# Minibinder substitutions against an HTH merR-type domain

The target is an HTH merR-type domain-containing protein.

Target sequence: MNIGQAAAASGITAKMIRYYEHIGLTRAPERTEAGYRIYGDNDVHTLRFIRRARDLGFSVEQMRDLLALWRDRSRASGDVKRIAMQHVAELERKARELQQMADTLHHLADHCHGDNRPDCPIMDELAGG

Starting binder: SYARREEVRDFVEFMIELLEEEADENGMTDAIRNLIRWAQSFLGRVFSMEPADMEQEMQEMRGLLLDILN

Structure prediction before any mutation:
């Protein structure tokens, strides 16, 4: 199949497919005599794996490690779990930071008149050092 | 080395190609415009930069590219 068909089948844009090939995350595809890229079922399965990992927020370097483990039929599931649990901890940390930002702005907004008066706790917080 | 600098140059040229295609398809944004300008400035410096600075700037531009394309 061509790159457009591979993009449709994997849920990765053609630009991102080319990006992943360029950085060596995926193998260089076979090409037609005219030079167009050819994708097989294994290529689409690899791209779908990458899409799912990206949707979970894994970095490109984590995706390299996960792909290597996926191809290793003798892999220890403990290695996969360790990568995933490290990533869970990072996601939970970011979620707490985002919640704290939201709570701060909610509190400031609750104490802001929201009218023509110049006093504003939000601006006081941003201007304060 | 010059070989590594050529690889980085080729990658940054590829980044500009992808950014220009994104702008053509979905419109020029400040993020795209600023990253293209940075990448073009980088290309003028890539063969004279300190190796550590070259790698750091390339990685930062790469992160911004992914934010735009994902």

All structures and binding effects here are computed predictions, not experimental findings.

## The surface around target Tyr19

Q: In round 1, is there any benefit from changing binder phenylalanine 14 to alanine, arginine 62 to valine and leucine 65 to phenylalanine?

A: None; the set is a large predicted liability. In the parent, the best design so far, all three positions contact target Tyr19, and Phe14 also lies against target Arg18 and His22. The variant has no reliable placement, perhaps partly because alanine cannot replace that broad ring.

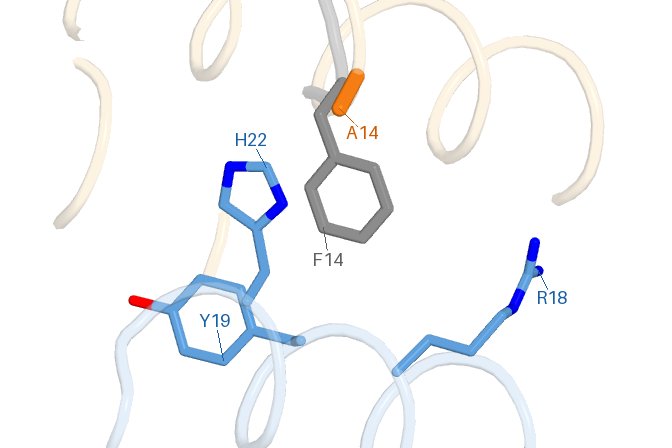
Phenylalanine 14 (gray) to alanine (orange), overlaid on the parent's pose, with target Arg18, Tyr19 and His22 (blue). In every panel, a dashed line is a polar contact in that particular model; the text goes by what most predictions agree on, which may be fewer bonds.

Q: Should round 2's leucine 65 to glutamate, leucine 66 to arginine and leucine 69 to methionine go into affinity maturation?

A: No; predicted binding is badly undermined. These leucines together cover target Lys15, Met16 and Tyr19. Placing two charges in that greasy patch may explain why no convincing complex emerges.

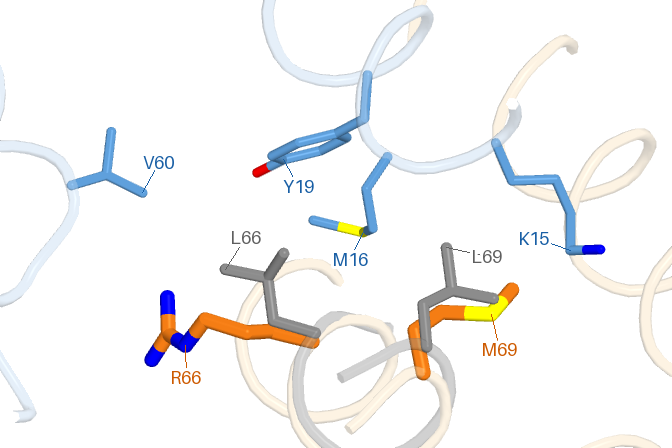
Leucine 66 to arginine and leucine 69 to methionine, overlaid near target Lys15, Met16 and Tyr19.

Q: What happens in round 3, with aspartate 10 to leucine, leucine 18 to tyrosine and leucine 65 to tyrosine?

A: Predicted binding drops sharply, leaving the docking uncertain. The parent's Asp10 only grazes target His22, while Leu18 meets target Lys15 and Leu65 meets target Tyr19. Tyrosines may be too bulky for those leucine sites.

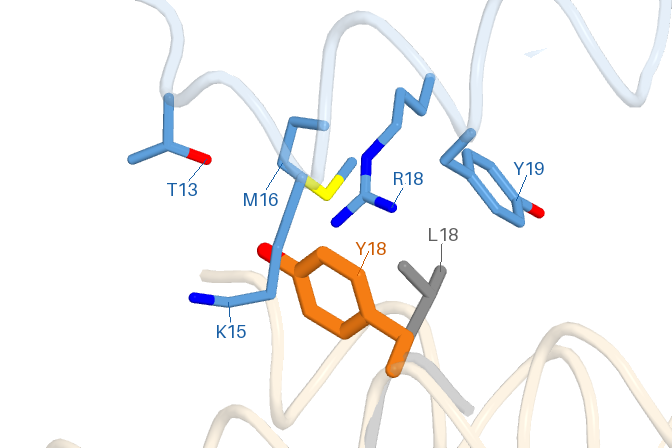
Leucine 18 to tyrosine, overlaid near target Lys15, Arg18 and Tyr19.

Q: What do round 4's leucine 18 to tyrosine, glutamate 25 to tyrosine and arginine 62 to glycine do to the complex?

A: They greatly weaken it in the model, and no dependable pose remains. Besides enlarging Leu18, they remove the charge that pairs with target Lys15 and the side chain that hydrogen-bonds to target Tyr19. Glycine may also loosen the binder's third helix.

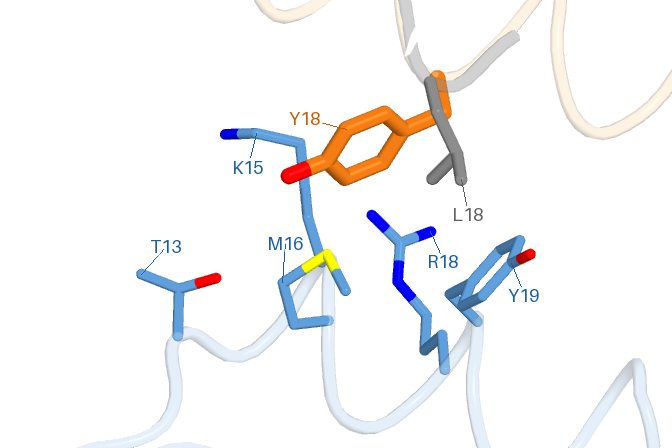
Leucine 18 to tyrosine, superimposed beside target Lys15, Met16 and Tyr19.

Q: Does round 5 gain anything from phenylalanine 11 to isoleucine, leucine 18 to phenylalanine and glutamate 21 to aspartate?

A: No, the predicted cost is heavy. The parent's Phe11 touches target Tyr19, His22 and Ile23, and its Glu21 pairs with target Arg18. Aspartate may fall short and a ring at 18 may crowd, but there is no trustworthy structure to check.

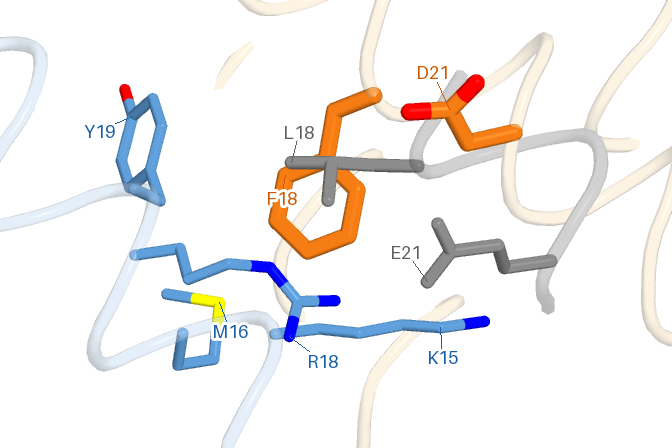
Leucine 18 to phenylalanine and glutamate 21 to aspartate, with target Lys15, Arg18 and Tyr19.

Q: Should round 6's arginine 62 to methionine and leucine 66 to glutamate go forward?

A: Yes; they boost predicted binding, and this variant becomes the parent. Met62 gives up arginine's hydrogen bond to target Tyr19 and only brushes it. Glu66, replacing a leucine against target Met16 and Tyr19, now supplies that bond. A carboxylate suits a tyrosine hydroxyl, though neither substitution is tested alone.

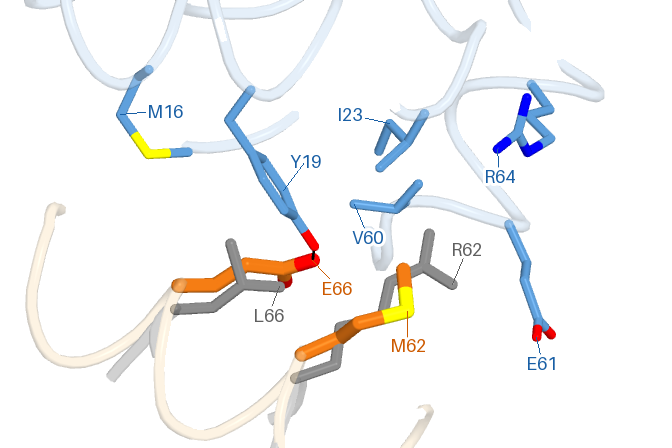
Leucine 66 to glutamate and arginine 62 to methionine, with target Met16, Tyr19 and Ile23.

## Along the target helix from Lys15 to Ile23

Q: How does binding respond in round 7 to phenylalanine 14 to tryptophan, leucine 69 to valine and asparagine 70 to alanine?

A: It is predicted to fall steeply. Trp14 and Val69 keep their predecessors' packing partners, but Ala70 cannot maintain the hydrogen bond to target Arg54. The binder also loses Glu17's salt bridge to target Arg18 and Leu18's contact with target Tyr19, suggesting a disturbed fit.

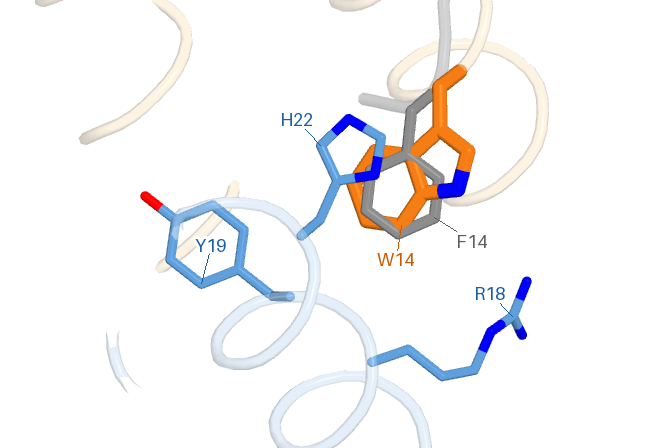
Phenylalanine 14 to tryptophan, with target Arg18, Tyr19 and His22.

Q: How do round 8's glutamate 21 to asparagine, glutamate 22 to leucine and leucine 69 to isoleucine affect the complex's strength?

A: The modelled complex is far weaker, with no settled arrangement. The parent's glutamates form salt bridges with target Arg18 and Lys15, which neutral replacements cannot do. Isoleucine's branching may also fit poorly against target Met16.

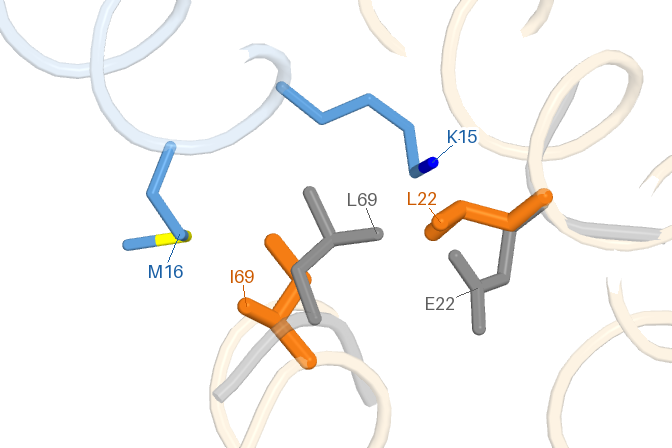
Leucine 69 to isoleucine and glutamate 22 to leucine, overlaid near target Lys15 and Met16.

Q: Any benefit in round 9 from glutamate 22 to tryptophan, leucine 65 to tyrosine and asparagine 70 to tryptophan?

A: None; they are a serious predicted liability, and the binder cannot be placed reliably. Large rings replace residues contacting target Lys15, Tyr19 and Arg54, plausibly adding crowding while removing a salt bridge.

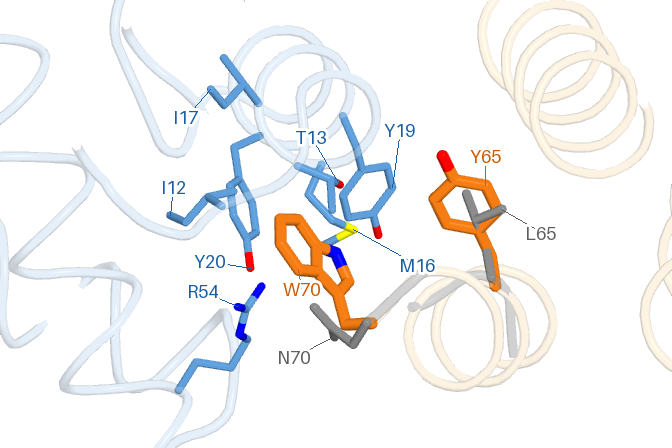
Asparagine 70 to tryptophan and leucine 65 to tyrosine, overlaid near target Met16, Tyr19 and Arg54.

Q: Do round 10's phenylalanine 11 to tryptophan and leucine 18 to glutamate belong in affinity maturation?

A: No; computed binding suffers greatly. New contacts form, including Trp11's backbone hydrogen bond with target Tyr19 and Glu18's salt bridge to target Arg18. However, binder Phe14 and Glu17 let go of that arginine, Leu18's packing disappears, and Glu66 loses its bond to target Tyr19. The losses apparently outweigh the gains.

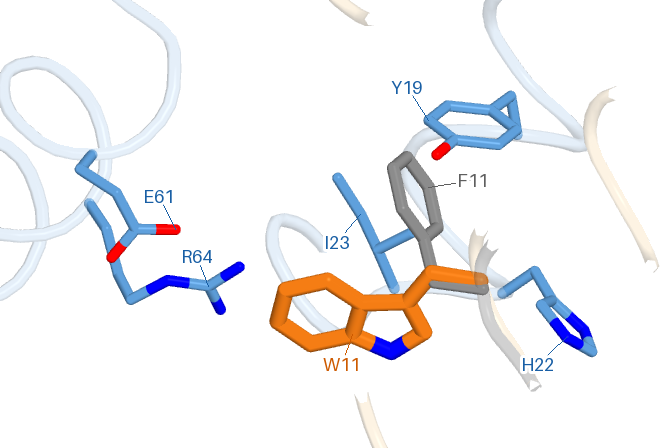
Phenylalanine 11 to tryptophan, with the parent overlaid on the new pose, near target Tyr19, His22 and Ile23.

Q: What happens in round 11, with leucine 18 to methionine, glutamate 21 to lysine and glutamate 25 to aspartate?

A: Expected binding plunges, and no clear pose survives. Lys21 probably repels target Arg18, the glutamate's former partner, while the shorter Asp25 may struggle to reach target Lys15.

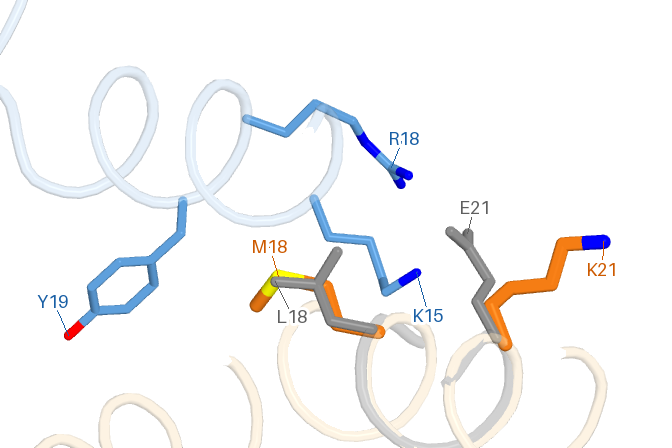
Leucine 18 to methionine and glutamate 21 to lysine, overlaid near target Lys15, Arg18 and Tyr19.

Q: What do round 12's glutamate 22 to tryptophan, glutamate 66 to valine and asparagine 70 to valine do to the complex?

A: They are predicted to weaken it severely, leaving its geometry unresolved. The parent's side chains make polar bonds to target Lys15, Tyr19 and Arg54, respectively, which these hydrophobic replacements are unlikely to reproduce.

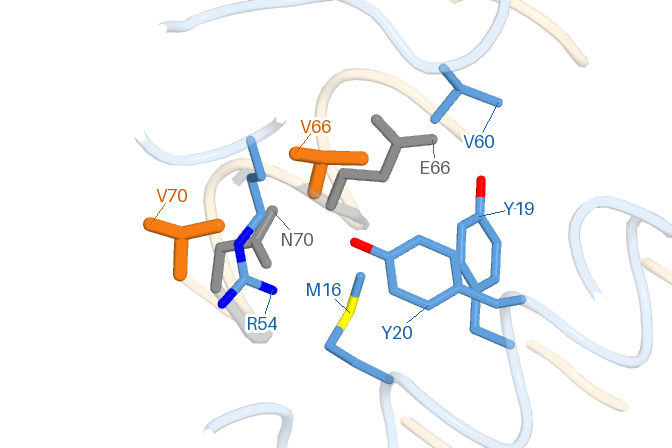
Glutamate 66 to valine and asparagine 70 to valine, overlaid near target Met16, Tyr19 and Arg54.

## Between target Tyr19 and Val60

Q: Is there any benefit in round 13 from glutamate 7 to arginine, methionine 58 to phenylalanine and methionine 62 to glutamate?

A: Yes, a predicted benefit, and all three pass into the new parent. Where Met62 made glancing contact, Glu62 rests against target Tyr19 and Val60 and takes over the tyrosine hydrogen bond from binder Glu66. Phe58 skims that tyrosine, and Arg7 has no lasting partner. Elsewhere, binder Asp10 bonds to target His22 and binder Met15 replaces Phe11 against the tyrosine, although Glu17 loses its salt bridge. Glu62 plausibly contributes, but its effect is not isolated.

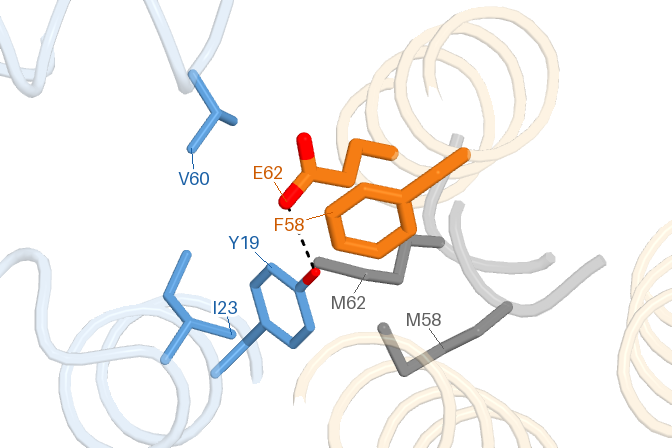
Methionine 62 to glutamate and methionine 58 to phenylalanine, with target Tyr19, Ile23 and Val60.

Q: Should round 14's phenylalanine 58 to leucine and asparagine 70 to serine be kept in the binder?

A: No; predicted binding is much poorer. Asn70 hydrogen-bonds to the backbone of target Thr13 and nestles against target Met16 and Arg54, which the shorter serine hardly reaches. Leu58 makes no steady contact, and target Tyr19 loses binder Met15's packing while its hydrogen bond reverts from binder Glu62 to Glu66. Either substitution could be responsible.

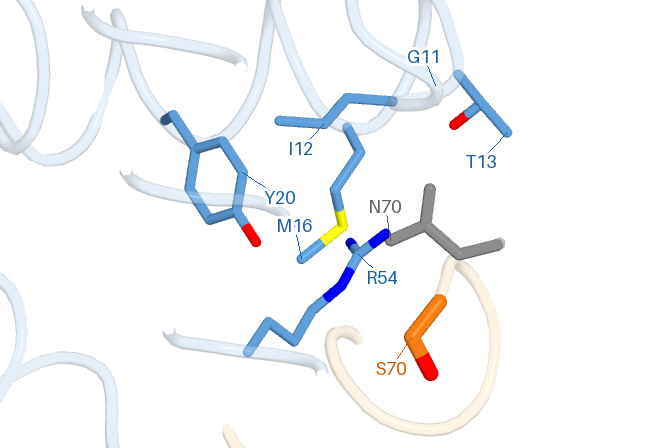
Asparagine 70 to serine, with target Thr13, Met16 and Arg54.

Q: Where does binding go in round 15, with binder glutamate 22 to aspartate, phenylalanine 58 to arginine and glutamate 62 to lysine?

A: Far down, by prediction, with no credible docking. Lys62 cannot accept a hydrogen bond from target Tyr19 as glutamate can, and Arg58 adds positive charge nearby. Shortening Glu22 may also strain its bridge to target Lys15.

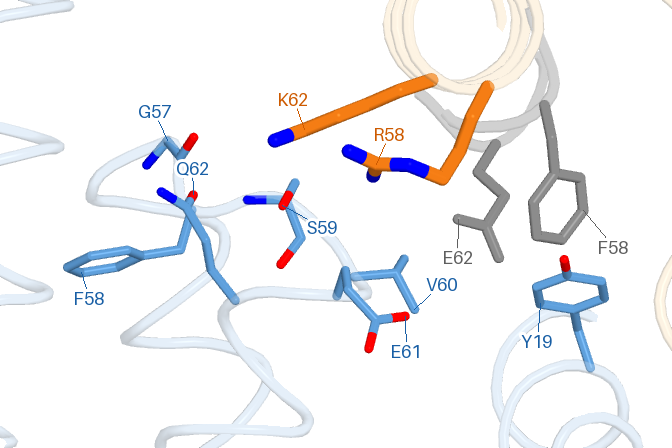
Glutamate 62 to lysine and phenylalanine 58 to arginine, overlaid near target Tyr19, Ser59 and Val60.

## The edges at target Lys15 and Ile23

Q: What do round 16's glutamate 21 to arginine and leucine 69 to lysine do to the complex's strength?

A: Its computed strength falls greatly, and the pose becomes uncertain. Glu21 pairs with target Arg18, and Leu69 covers target Lys15 and Met16, so both substitutions probably bring positive charges together.

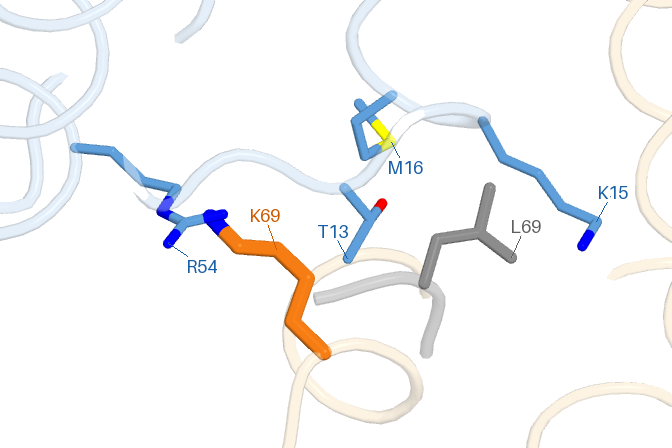
Leucine 69 to lysine, overlaid near target Thr13, Lys15, Met16 and Arg54.

Q: Does round 17 benefit from glutamate 21 to isoleucine, glutamate 22 to phenylalanine and leucine 69 to tyrosine?

A: No, the predicted penalty is large, and no firm placement emerges. The acids facing target Arg18 and Lys15 are gone, and tyrosine may overfill leucine's space beside target Met16.

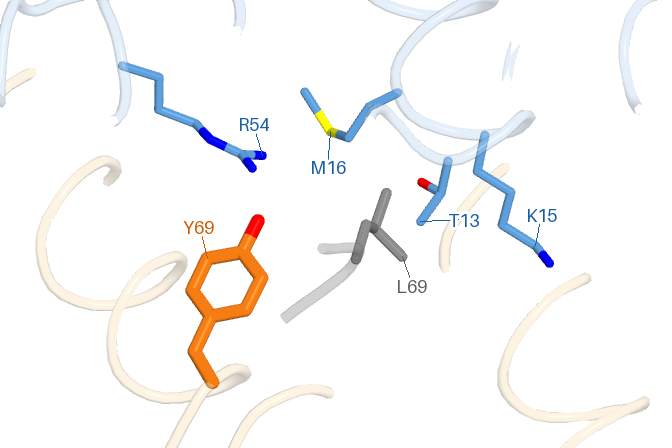
Leucine 69 to tyrosine, overlaid near target Thr13, Lys15, Met16 and Arg54.

Q: Should round 18's phenylalanine 11 to isoleucine, tryptophan 38 to arginine and glutamate 60 to glutamine enter affinity maturation?

A: They are optional; predicted binding is about the same, and the parent stays. Ile11 preserves contact with target Ile23 and also reaches target Tyr19. Binder positions 38 and 60 have no steady target contact before or after. This tolerance suggests that Ile11 is not round 5's main problem, although the parents differ.

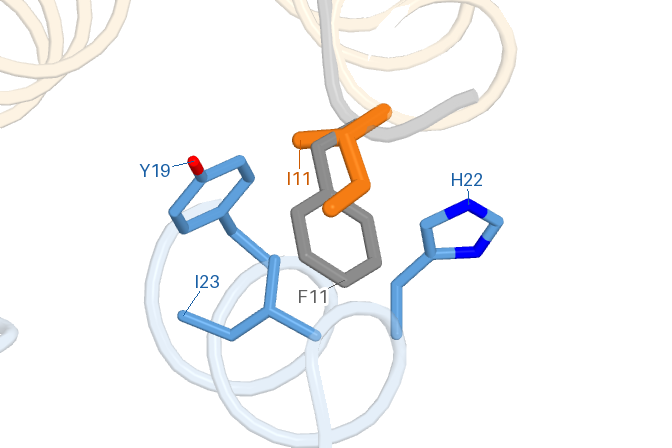
Phenylalanine 11 to isoleucine, with target Tyr19, His22 and Ile23.

## The whole interface

The best design comes from round 13 and is predicted to bind far better than the start. It carries glutamate 7 to arginine, methionine 58 to phenylalanine, arginine 62 to glutamate and leucine 66 to glutamate.

Final binder: SYARRERVRDFVEFMIELLEEEADENGMTDAIRNLIRWAQSFLGRVFSMEPADMEQEFQEMEGLLEDILN

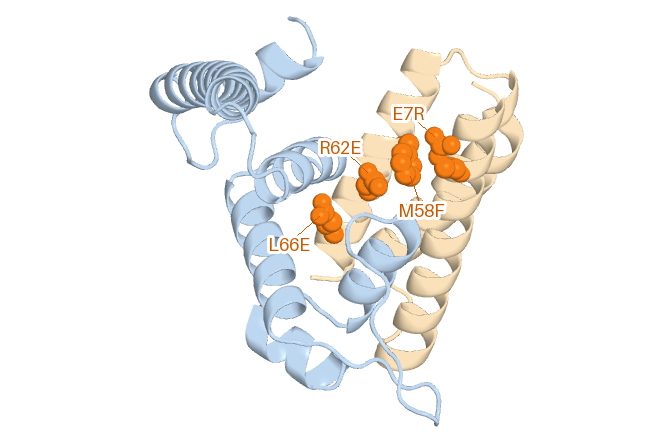
The final complex, with the target pale blue, the binder pale orange and side chains changed from the start as orange spheres.

The predictions favor a hydrophobic center of binder Phe14, Met15, Leu18, Leu65 and Leu69 over target Lys15, Met16 and Tyr19, with phenylalanine or isoleucine at binder position 11 against target Ile23. Around it, they favor glutamates: Glu21 for target Arg18, Glu22 and Glu25 for target Lys15, Glu62 for target Tyr19, and Glu66 for target Tyr20. Hydrogen bonds from binder Asp10 to target His22 and binder Asn70 to target Thr13 complete the edges.

Because every round combines substitutions, individual preferences remain inferences. The predictions disfavor removing or reversing the acids facing target Lys15 and Arg18, putting rings or charges at binder positions 18, 65 and 69, and replacing binder Phe14 or Asn70.